# Designing a minibinder for a Caldanaerobius DUF3189 protein

The starting design is a helical minibinder of 76 residues, modelled against a DUF3189 domain-containing protein from Caldanaerobius.

Target sequence: MKIIYTSYHGTYSSLLMAILHVYKWRSLPEYSKIFPIPLFCELSYGDLLYIGMDDKLDEIYVLGCRRLHDNIKNSLLGVQKIFKLDYDRLVFVDTQNLEDKIDMFVMKLIHLGIGKEMFKRYLYNKFREKLKNGEAYDYNL

Starting binder sequence: MRLTDRLEELVRRFFSGGNSPVSRFLLVVLLIAARILPLKEDELGELLRRFRNSLKSGEDREDVEDFWKSIQEVED

Here is the predicted structure of the unmutated complex.
Amino acid sequence: MKIIYTSYHGTYSSLLMAILHVYKWRSLPEYSKIFPIPLFCELSYGDLLYIGMDDKLDEIYVLGCRRLHDNIKNSLLGVQKIFKLDYDRLVFVDTQNLEDKIDMFVMKLIHLGIGKEMFKRYLYNKFREKLKNGEAYDYNL
Amino acid sequence: MRLTDRLEELVRRFFSGGNSPVSRFLLVVLLIAARILPLKEDELGELLRRFRNSLKSGEDREDVEDFWKSIQEVED
Repeated sequence: MKIIYTSYHGTYSSLLMAILHVYKWRSLPEYSKIFPIPLFCELSYGDLLYIGMDDKLDEIYVLGCRRLHDNIKNSLLGVQKIFKLDYDRLVFVDTQNLEDKIDMFVMKLIHLGIGKEMFKRYLYNKFREKLKNGEAYDYNL
Repeated sequence: MRLTDRLEELVRRFFSGGNSPVSRFLLVVLLIAARILPLKEDELGELLRRFRNSLKSGEDREDVEDFWKSIQEVED
């Protein structure tokens, strides 16, 4: 099946959750061991990124959907039904609730080119702490 | 000519006359569908035709109005 992690930008919580899924990680490595992560905090509306496959051969994607998560989901499921392609399931996982107002503001600063590396490091470490505290969804099988 | 190149050209021609929020949403949906769904060339043509007819006719008006409202909130 195909699993699509979605959020407003598609590039912070969704990207990190998709990486955890593909690599079967329970935690994120130290920032210095994994960076640069291509396109981390740099995708926007309509950008679809393929991350990889899990060990069940499910294809793992990330998508920036702004507030149109349900509209995009329903449209793509509708396309599958019209052409009888629903034998290969599409699963949408919304990670937006893992992002707070501070995260959204910092993402805006990154998109403006302000303090990019410092703010990417901040967001990465903040999400890494959320995982340690059990504040993230359990998307691992 | 590859299917993705053909699709990109058709999409560009389809939306060359408008930059409406609805057209942008339909473009995004179409491009995602073309990348992740195993659509044949004739099926992509049919999908494009359905999208074009939806824009012209406004048949399911209440669904179209809900769609418009959602798109306008994103654009703002």

The binder's helix 2 lies across a largely hydrophobic target surface, with Phe25 against the target's Leu68, Asn71 and Ile72, and Ile32 against its Leu63 and Leu76. The following loop and helix 3 cover the target's Val79, Phe83 and Leu85.

All structures and binding outcomes here are computer predictions, untested in the laboratory. Each design is a set of binder edits made to the template, meaning the best design so far, and is compared with it.

## Val29 to Phe, Glu73 to Lys

True or false: these edits change predicted binding very little. False; it deteriorates.

In helix 2, Val29 touches the target's Ser75, and Phe also reaches Leu76 and Val79. Position 73 makes no lasting contact with either charge. The contacts do not explain the decline, and the starting design remains the template.

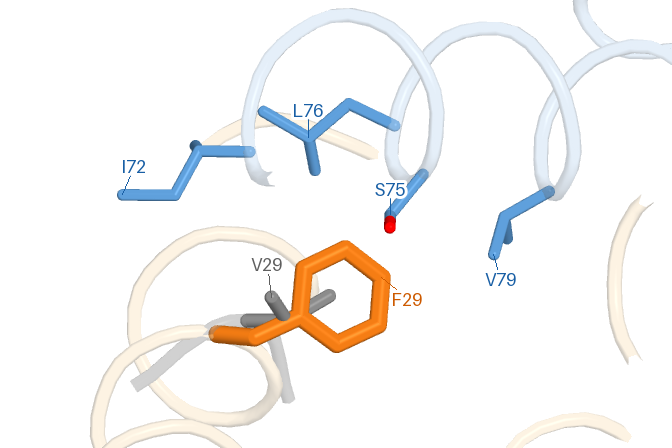
Val29 to Phe near the target's Ile72, Ser75, Leu76 and Val79, with the old side chain gray, the new one orange and target residues blue. Here and below, any dashes link polar atoms that lie close in one sampled model; some don't hold up in repeat predictions, and the text doesn't count them.

## Val29 to Ile, Ala33 to Glu, Pro38 to Ile

What verdict would you give these edits? Strongly unfavourable; predicted binding falls sharply, and no reliable pose emerges.

Ala33 grazes the target's Leu76 and Val79, so Glu may force a charge against hydrophobic surface. Replacing Pro38, which rests on the target's Leu85, could also loosen the loop, while Ile29 adds bulk beside its Ser75. All three edits are dropped.

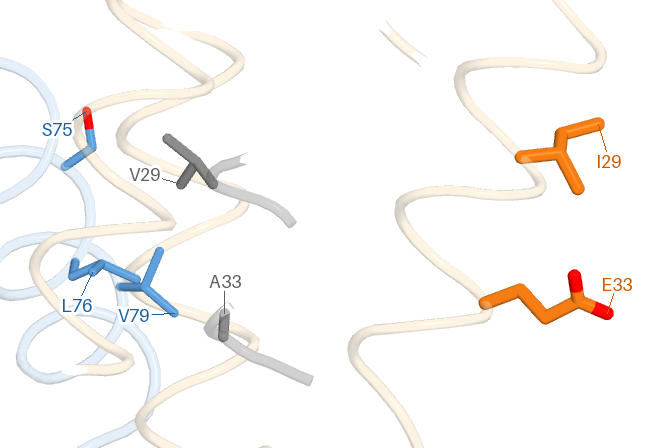
Ala33 to Glu and Val29 to Ile, overlaid on the template's pose near the target's Ser75, Leu76 and Val79.

## Leu37 to Phe, Lys56 to Arg, Ser70 to Asn

Is this a worse binder than the template? No, it is predicted to bind better.

In the loop, Phe37 keeps leucine's contacts with the target's Val79, Gln80 and Leu90 and adds Leu76 and Leu85. In helix 4, Ser70 only brushes the target's Asn71, whereas Asn70 hydrogen bonds to that residue's backbone and to Ser75. Position 56 stays off the interface. Elsewhere, the binder's Arg61 gains a hydrogen bond to the target's Ile82 backbone, though helix 3 loses some packing.

Fuller hydrophobic filling and new hydrogen bonds could both contribute. This design becomes the template.

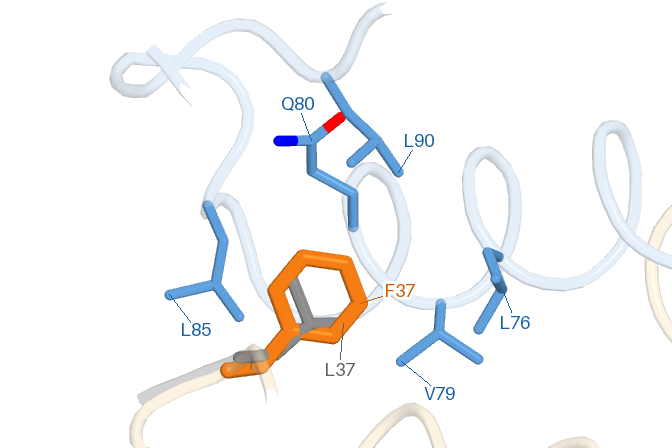
Leu37 to Phe among the target's Leu76, Val79, Gln80, Leu85 and Leu90.

## Pro38 to Tyr, Val64 to Gln

True or false: modelled binding stays much the same. False; it deteriorates greatly.

Tyr38 trades proline's contact with the target's Leu85 for a hydrogen bond to its Glu59. In helix 4, Gln64 only skims the target's Ile82, where valine sits snugly. One polar bond seemingly cannot repay the lost hydrophobic packing, and the template stands.

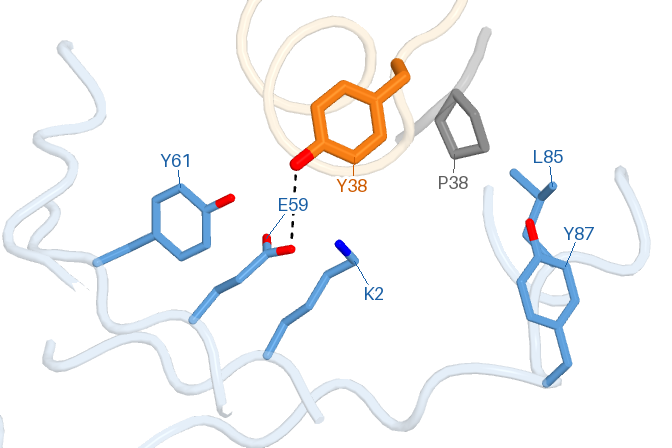
Pro38 to Tyr near the target's Glu59, Tyr61, Leu85 and Tyr87.

## Ile36 to Val, Arg61 to Lys, Val64 to Lys

How would you judge this combination? Unfavourable; predicted binding goes down.

The shorter Val36 retains the target's Lys2 and Tyr61 but loses Leu90. The binder's Lys61 lacks arginine's hydrogen bond to the target's Ile82 backbone, and Lys64 gives up packing on that same residue. Any of these losses could matter, and no edit is kept.

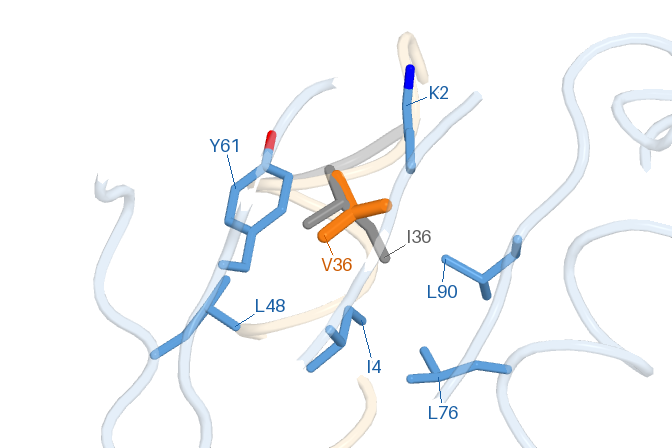
Ile36 to Val near the target's Lys2, Tyr61 and Leu90.

## Val28 to Leu, Ile71 to Asn

Does this design bind worse than the template? Yes, it is predicted to.

Leu28 meets the target's Tyr45 and Gly46 just as valine does, while the binder's position 71 loses its light touch on the target's Ser75. The pose shifts, perhaps to accommodate the larger leucine. The template is unchanged.

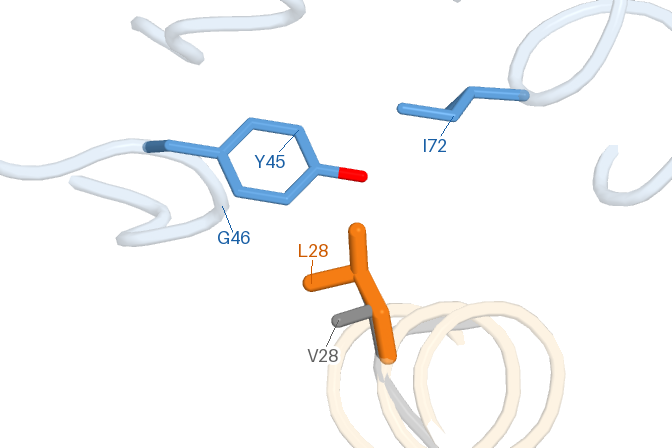
Val28 to Leu beside the target's Tyr45, Gly46 and Ile72.

## Arg35 to Phe, Phe67 to Trp, Ile71 to Leu

True or false: these edits hardly affect computed binding. False; it collapses, leaving no dependable pose.

Arg35 in helix 2 hydrogen bonds to the target's Leu48 backbone, which a Phe side chain cannot do. Phe67 in helix 4 lies over the target's Ser75, Gly78, Val79 and Ile82, where Trp may be too bulky. The edit at 71 alters only a marginal contact. All are discarded.

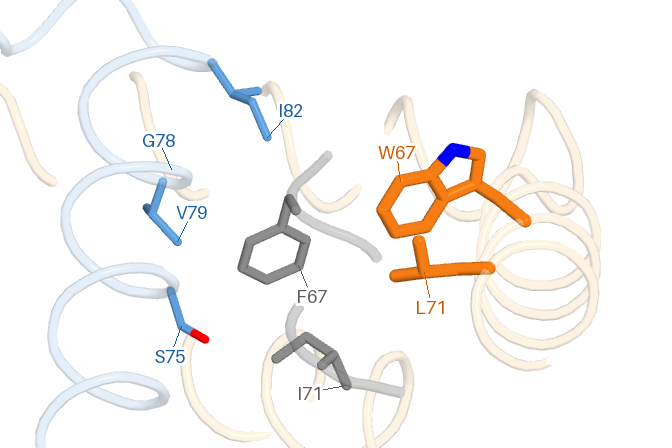
Phe67 to Trp and Ile71 to Leu, placed on the template's pose by the target's Ser75, Gly78, Val79 and Ile82.

## Phe37 to Tyr, Leu47 to Ala

What is your verdict on this pair? Very unfavourable; predicted binding drops steeply.

Tyr37 hydrogen bonds to the target's Gln80 and reaches Lys2, but leaves Leu76, Val79 and Leu90. Its hydroxyl may draw the ring out of the hydrophobic patch. In helix 3, Ala47 keeps leucine's contact with the target's Phe83 but loses Ile82. Neither edit carries forward.

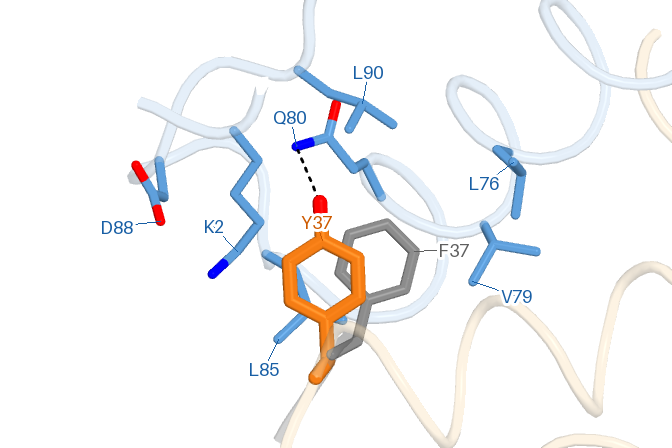
Phe37 to Tyr near the target's Lys2, Leu76, Val79, Gln80, Leu85 and Leu90.

## Ile36 to Phe, Leu39 to Val

Is the binder worse after these edits? Yes, far worse in the prediction, with no trustworthy pose.

Ile36 sits against the target's Lys2, Tyr61 and Leu90, where a rigid ring may not fit. Valine may be too short to replace Leu39 against the target's Phe83 and Leu85. The template stays.

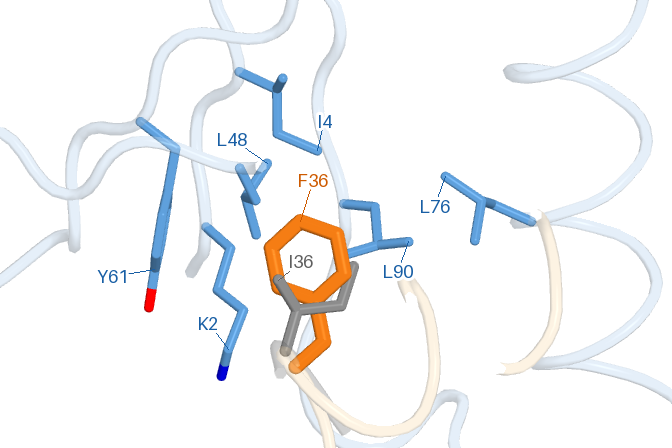
Ile36 to Phe near the target's Lys2, Ile4, Leu48, Tyr61 and Leu90.

## Phe25 to Leu, Ile32 to Val, Arg61 to Tyr

True or false: expected binding is nearly unchanged. False; it weakens.

Phe25 spans the target's Leu68, Asn71, Ile72 and Ser75, but Leu reaches only Ile72. Val32 keeps isoleucine's partners, while Tyr at binder position 61 loses the hydrogen bond to the target's Ile82. Helix 4 sheds contacts too. Reduced coverage is a plausible cause, and the edits are dropped.

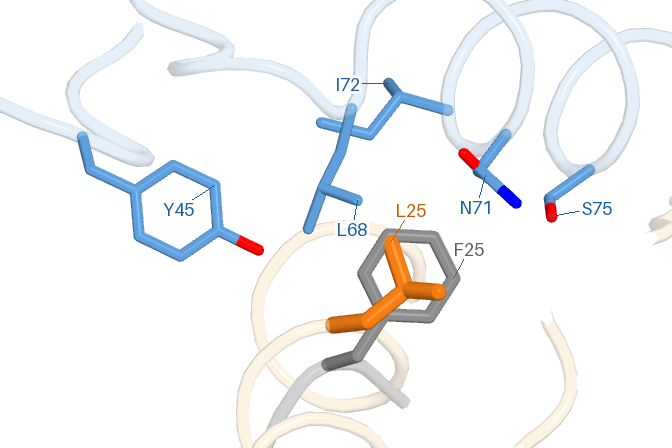
Phe25 to Leu beside the target's Leu68, Asn71, Ile72 and Ser75.

## Ile32 to Val, Phe37 to Trp

How would you rate these edits? Unfavourable; modelled binding declines.

Val32 again touches the target's Leu48, Leu63 and Leu76. Trp37 keeps all of phenylalanine's partners and adds the target's Lys2. However, the binder's Arg35 loses its hydrogen bond, and its Arg24 approaches the target's similarly charged Arg66. The larger ring or smaller valine may unsettle helix 2. The template holds.

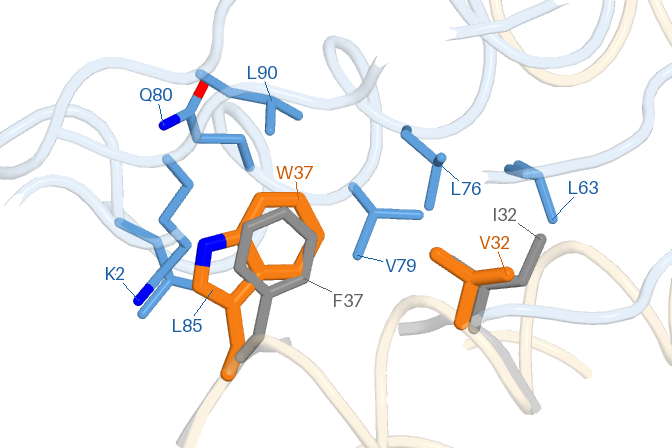
Phe37 to Trp and Ile32 to Val near the target's Lys2, Leu63, Leu76, Val79 and Leu90.

## Arg35 to Ile, Asn70 to Thr, Ile71 to Asp

Does this design fall behind the template? Yes, predicted binding is much worse, and the pose is uncertain.

The edits remove the side chains that hydrogen bond to the target's Leu48, Asn71 and Ser75, and put a charge at a position bordering Ser75. Losing polar anchors on two helices may be too much. None is retained.

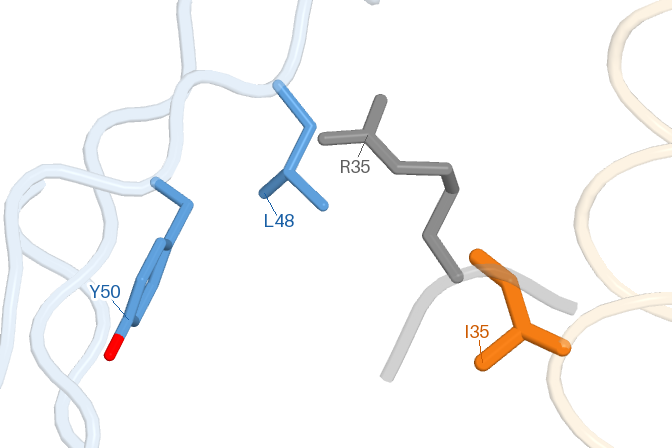
Arg35 to Ile, superimposed on the template's pose beside the target's Leu48 and Tyr50.

## Thr4 to Glu, Glu73 to Ala

True or false: this pair makes little difference to predicted binding. False; it improves.

Position 4, in helix 1, has no lasting target contact, and position 73 only grazes the target's Asn71 before and after. The binder's Val74 loses its contact with Asn71. The contacts do not explain the gain, though both new residues suit helices. This design becomes the template.

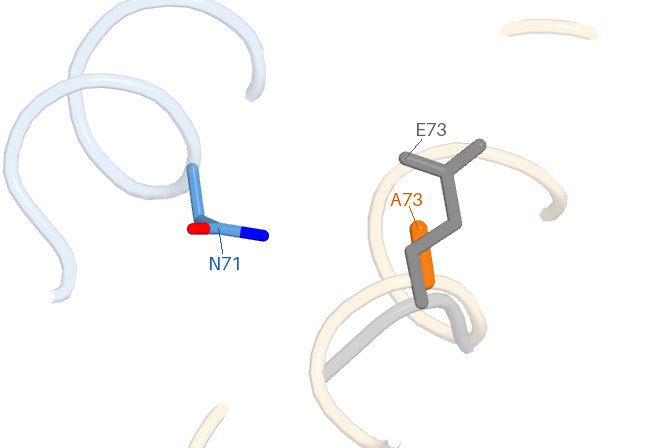
Glu73 to Ala near the target's Asn71.

## Leu3 to Thr, Phe14 to Tyr, Ile36 to Leu

What verdict do these edits deserve? Neutral; computed binding is about flat.

Positions 3 and 14 lie off the interface. Leu36 keeps the target's Lys2, Tyr61 and Leu90, exchanging Leu76 for Ile4 and Leu48. An aliphatic side chain of equal size appears tolerated, but the template is not replaced.

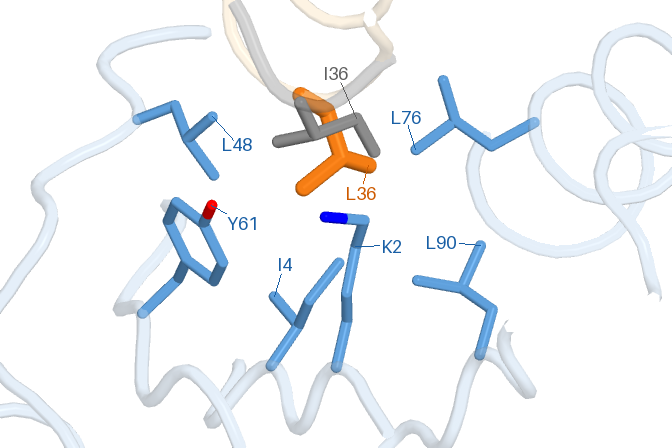
Ile36 to Leu among the target's Lys2, Ile4, Leu48, Tyr61, Leu76 and Leu90.

## Glu9 to Ile, Ile32 to Arg, Phe51 to Leu

Is this a poorer binder than the template? Yes, much poorer by prediction, without a credible pose.

Ile32 nestles among the target's Leu48, Leu63 and Leu76, a costly place to bury arginine's charge. Positions 9 and 51 make no lasting target contact in the template, though editing them could disturb the binder's fold. The edits are discarded.

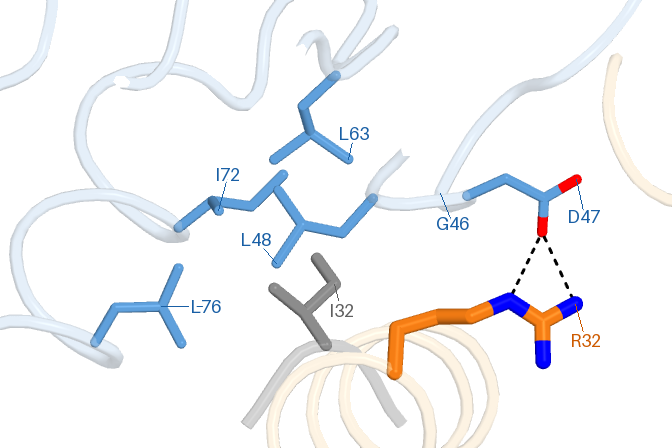
Ile32 to Arg, overlaid on the template's pose among the target's Leu48, Leu63 and Leu76.

## Leu39 to Thr, Asp63 to Gln, Phe67 to Leu

True or false: predicted binding barely moves. False; it deteriorates severely, and the pose cannot be trusted.

Thr39 offers less hydrophobic surface to the target's Phe83 and Leu85. Gln63 replaces an acid beside the target's Lys81, and Leu67 removes the flat ring over its Gly78. Each could contribute, and the template stays.

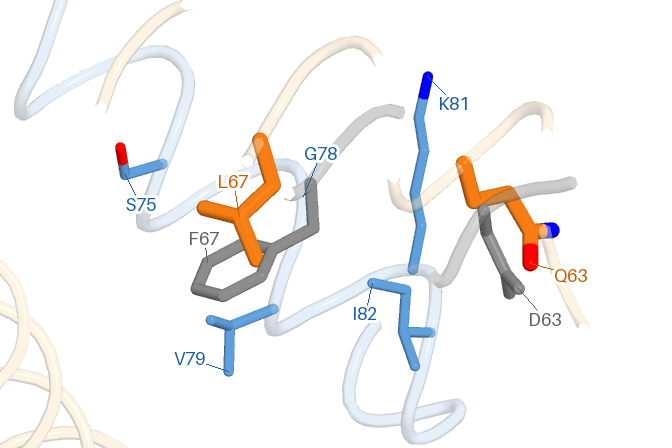
Phe67 to Leu and Asp63 to Gln, placed on the template's pose near the target's Gly78, Val79, Lys81 and Ile82.

## What this target wants from a binder

The best design carries Thr4 to Glu, Leu37 to Phe, Lys56 to Arg, Ser70 to Asn and Glu73 to Ala. It is predicted to bind far better than the start, with a confidently modelled interface.

Final binder sequence: MRLEDRLEELVRRFFSGGNSPVSRFLLVVLLIAARIFPLKEDELGELLRRFRNSLRSGEDREDVEDFWKNIQAVED

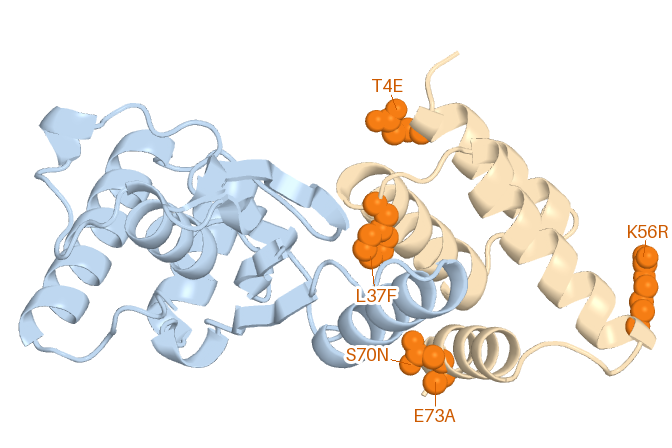
The final complex, with the target pale blue, the binder pale orange and side chains that differ from the start as orange spheres.

Because edits come in groups, preferences at single positions are inferences. The predictions favor well-fitted hydrophobic side chains: Phe25 over the target's Leu68 and Ile72, Ile32 among its leucines, Ile or Leu at 36 by its Tyr61, and Phe37 against its Val79 and Leu85. The binder's Pro38, Leu39, Leu47, Val64 and Phe67 cover the target's surface from Gly78 to Leu85.

Around this core, the predictions favor keeping the binder's Arg35, Arg61 and Asn70, which hydrogen bond to the target's backbone at Leu48, Ile82 and Asn71, respectively.

They argue against charges at binder positions 32 and 33, enlarging Val28 or Val29, larger rings at 37 or 67, and trading hydrophobic packing for a lone hydrogen bond. Fit appears to matter more than how many residues a side chain touches.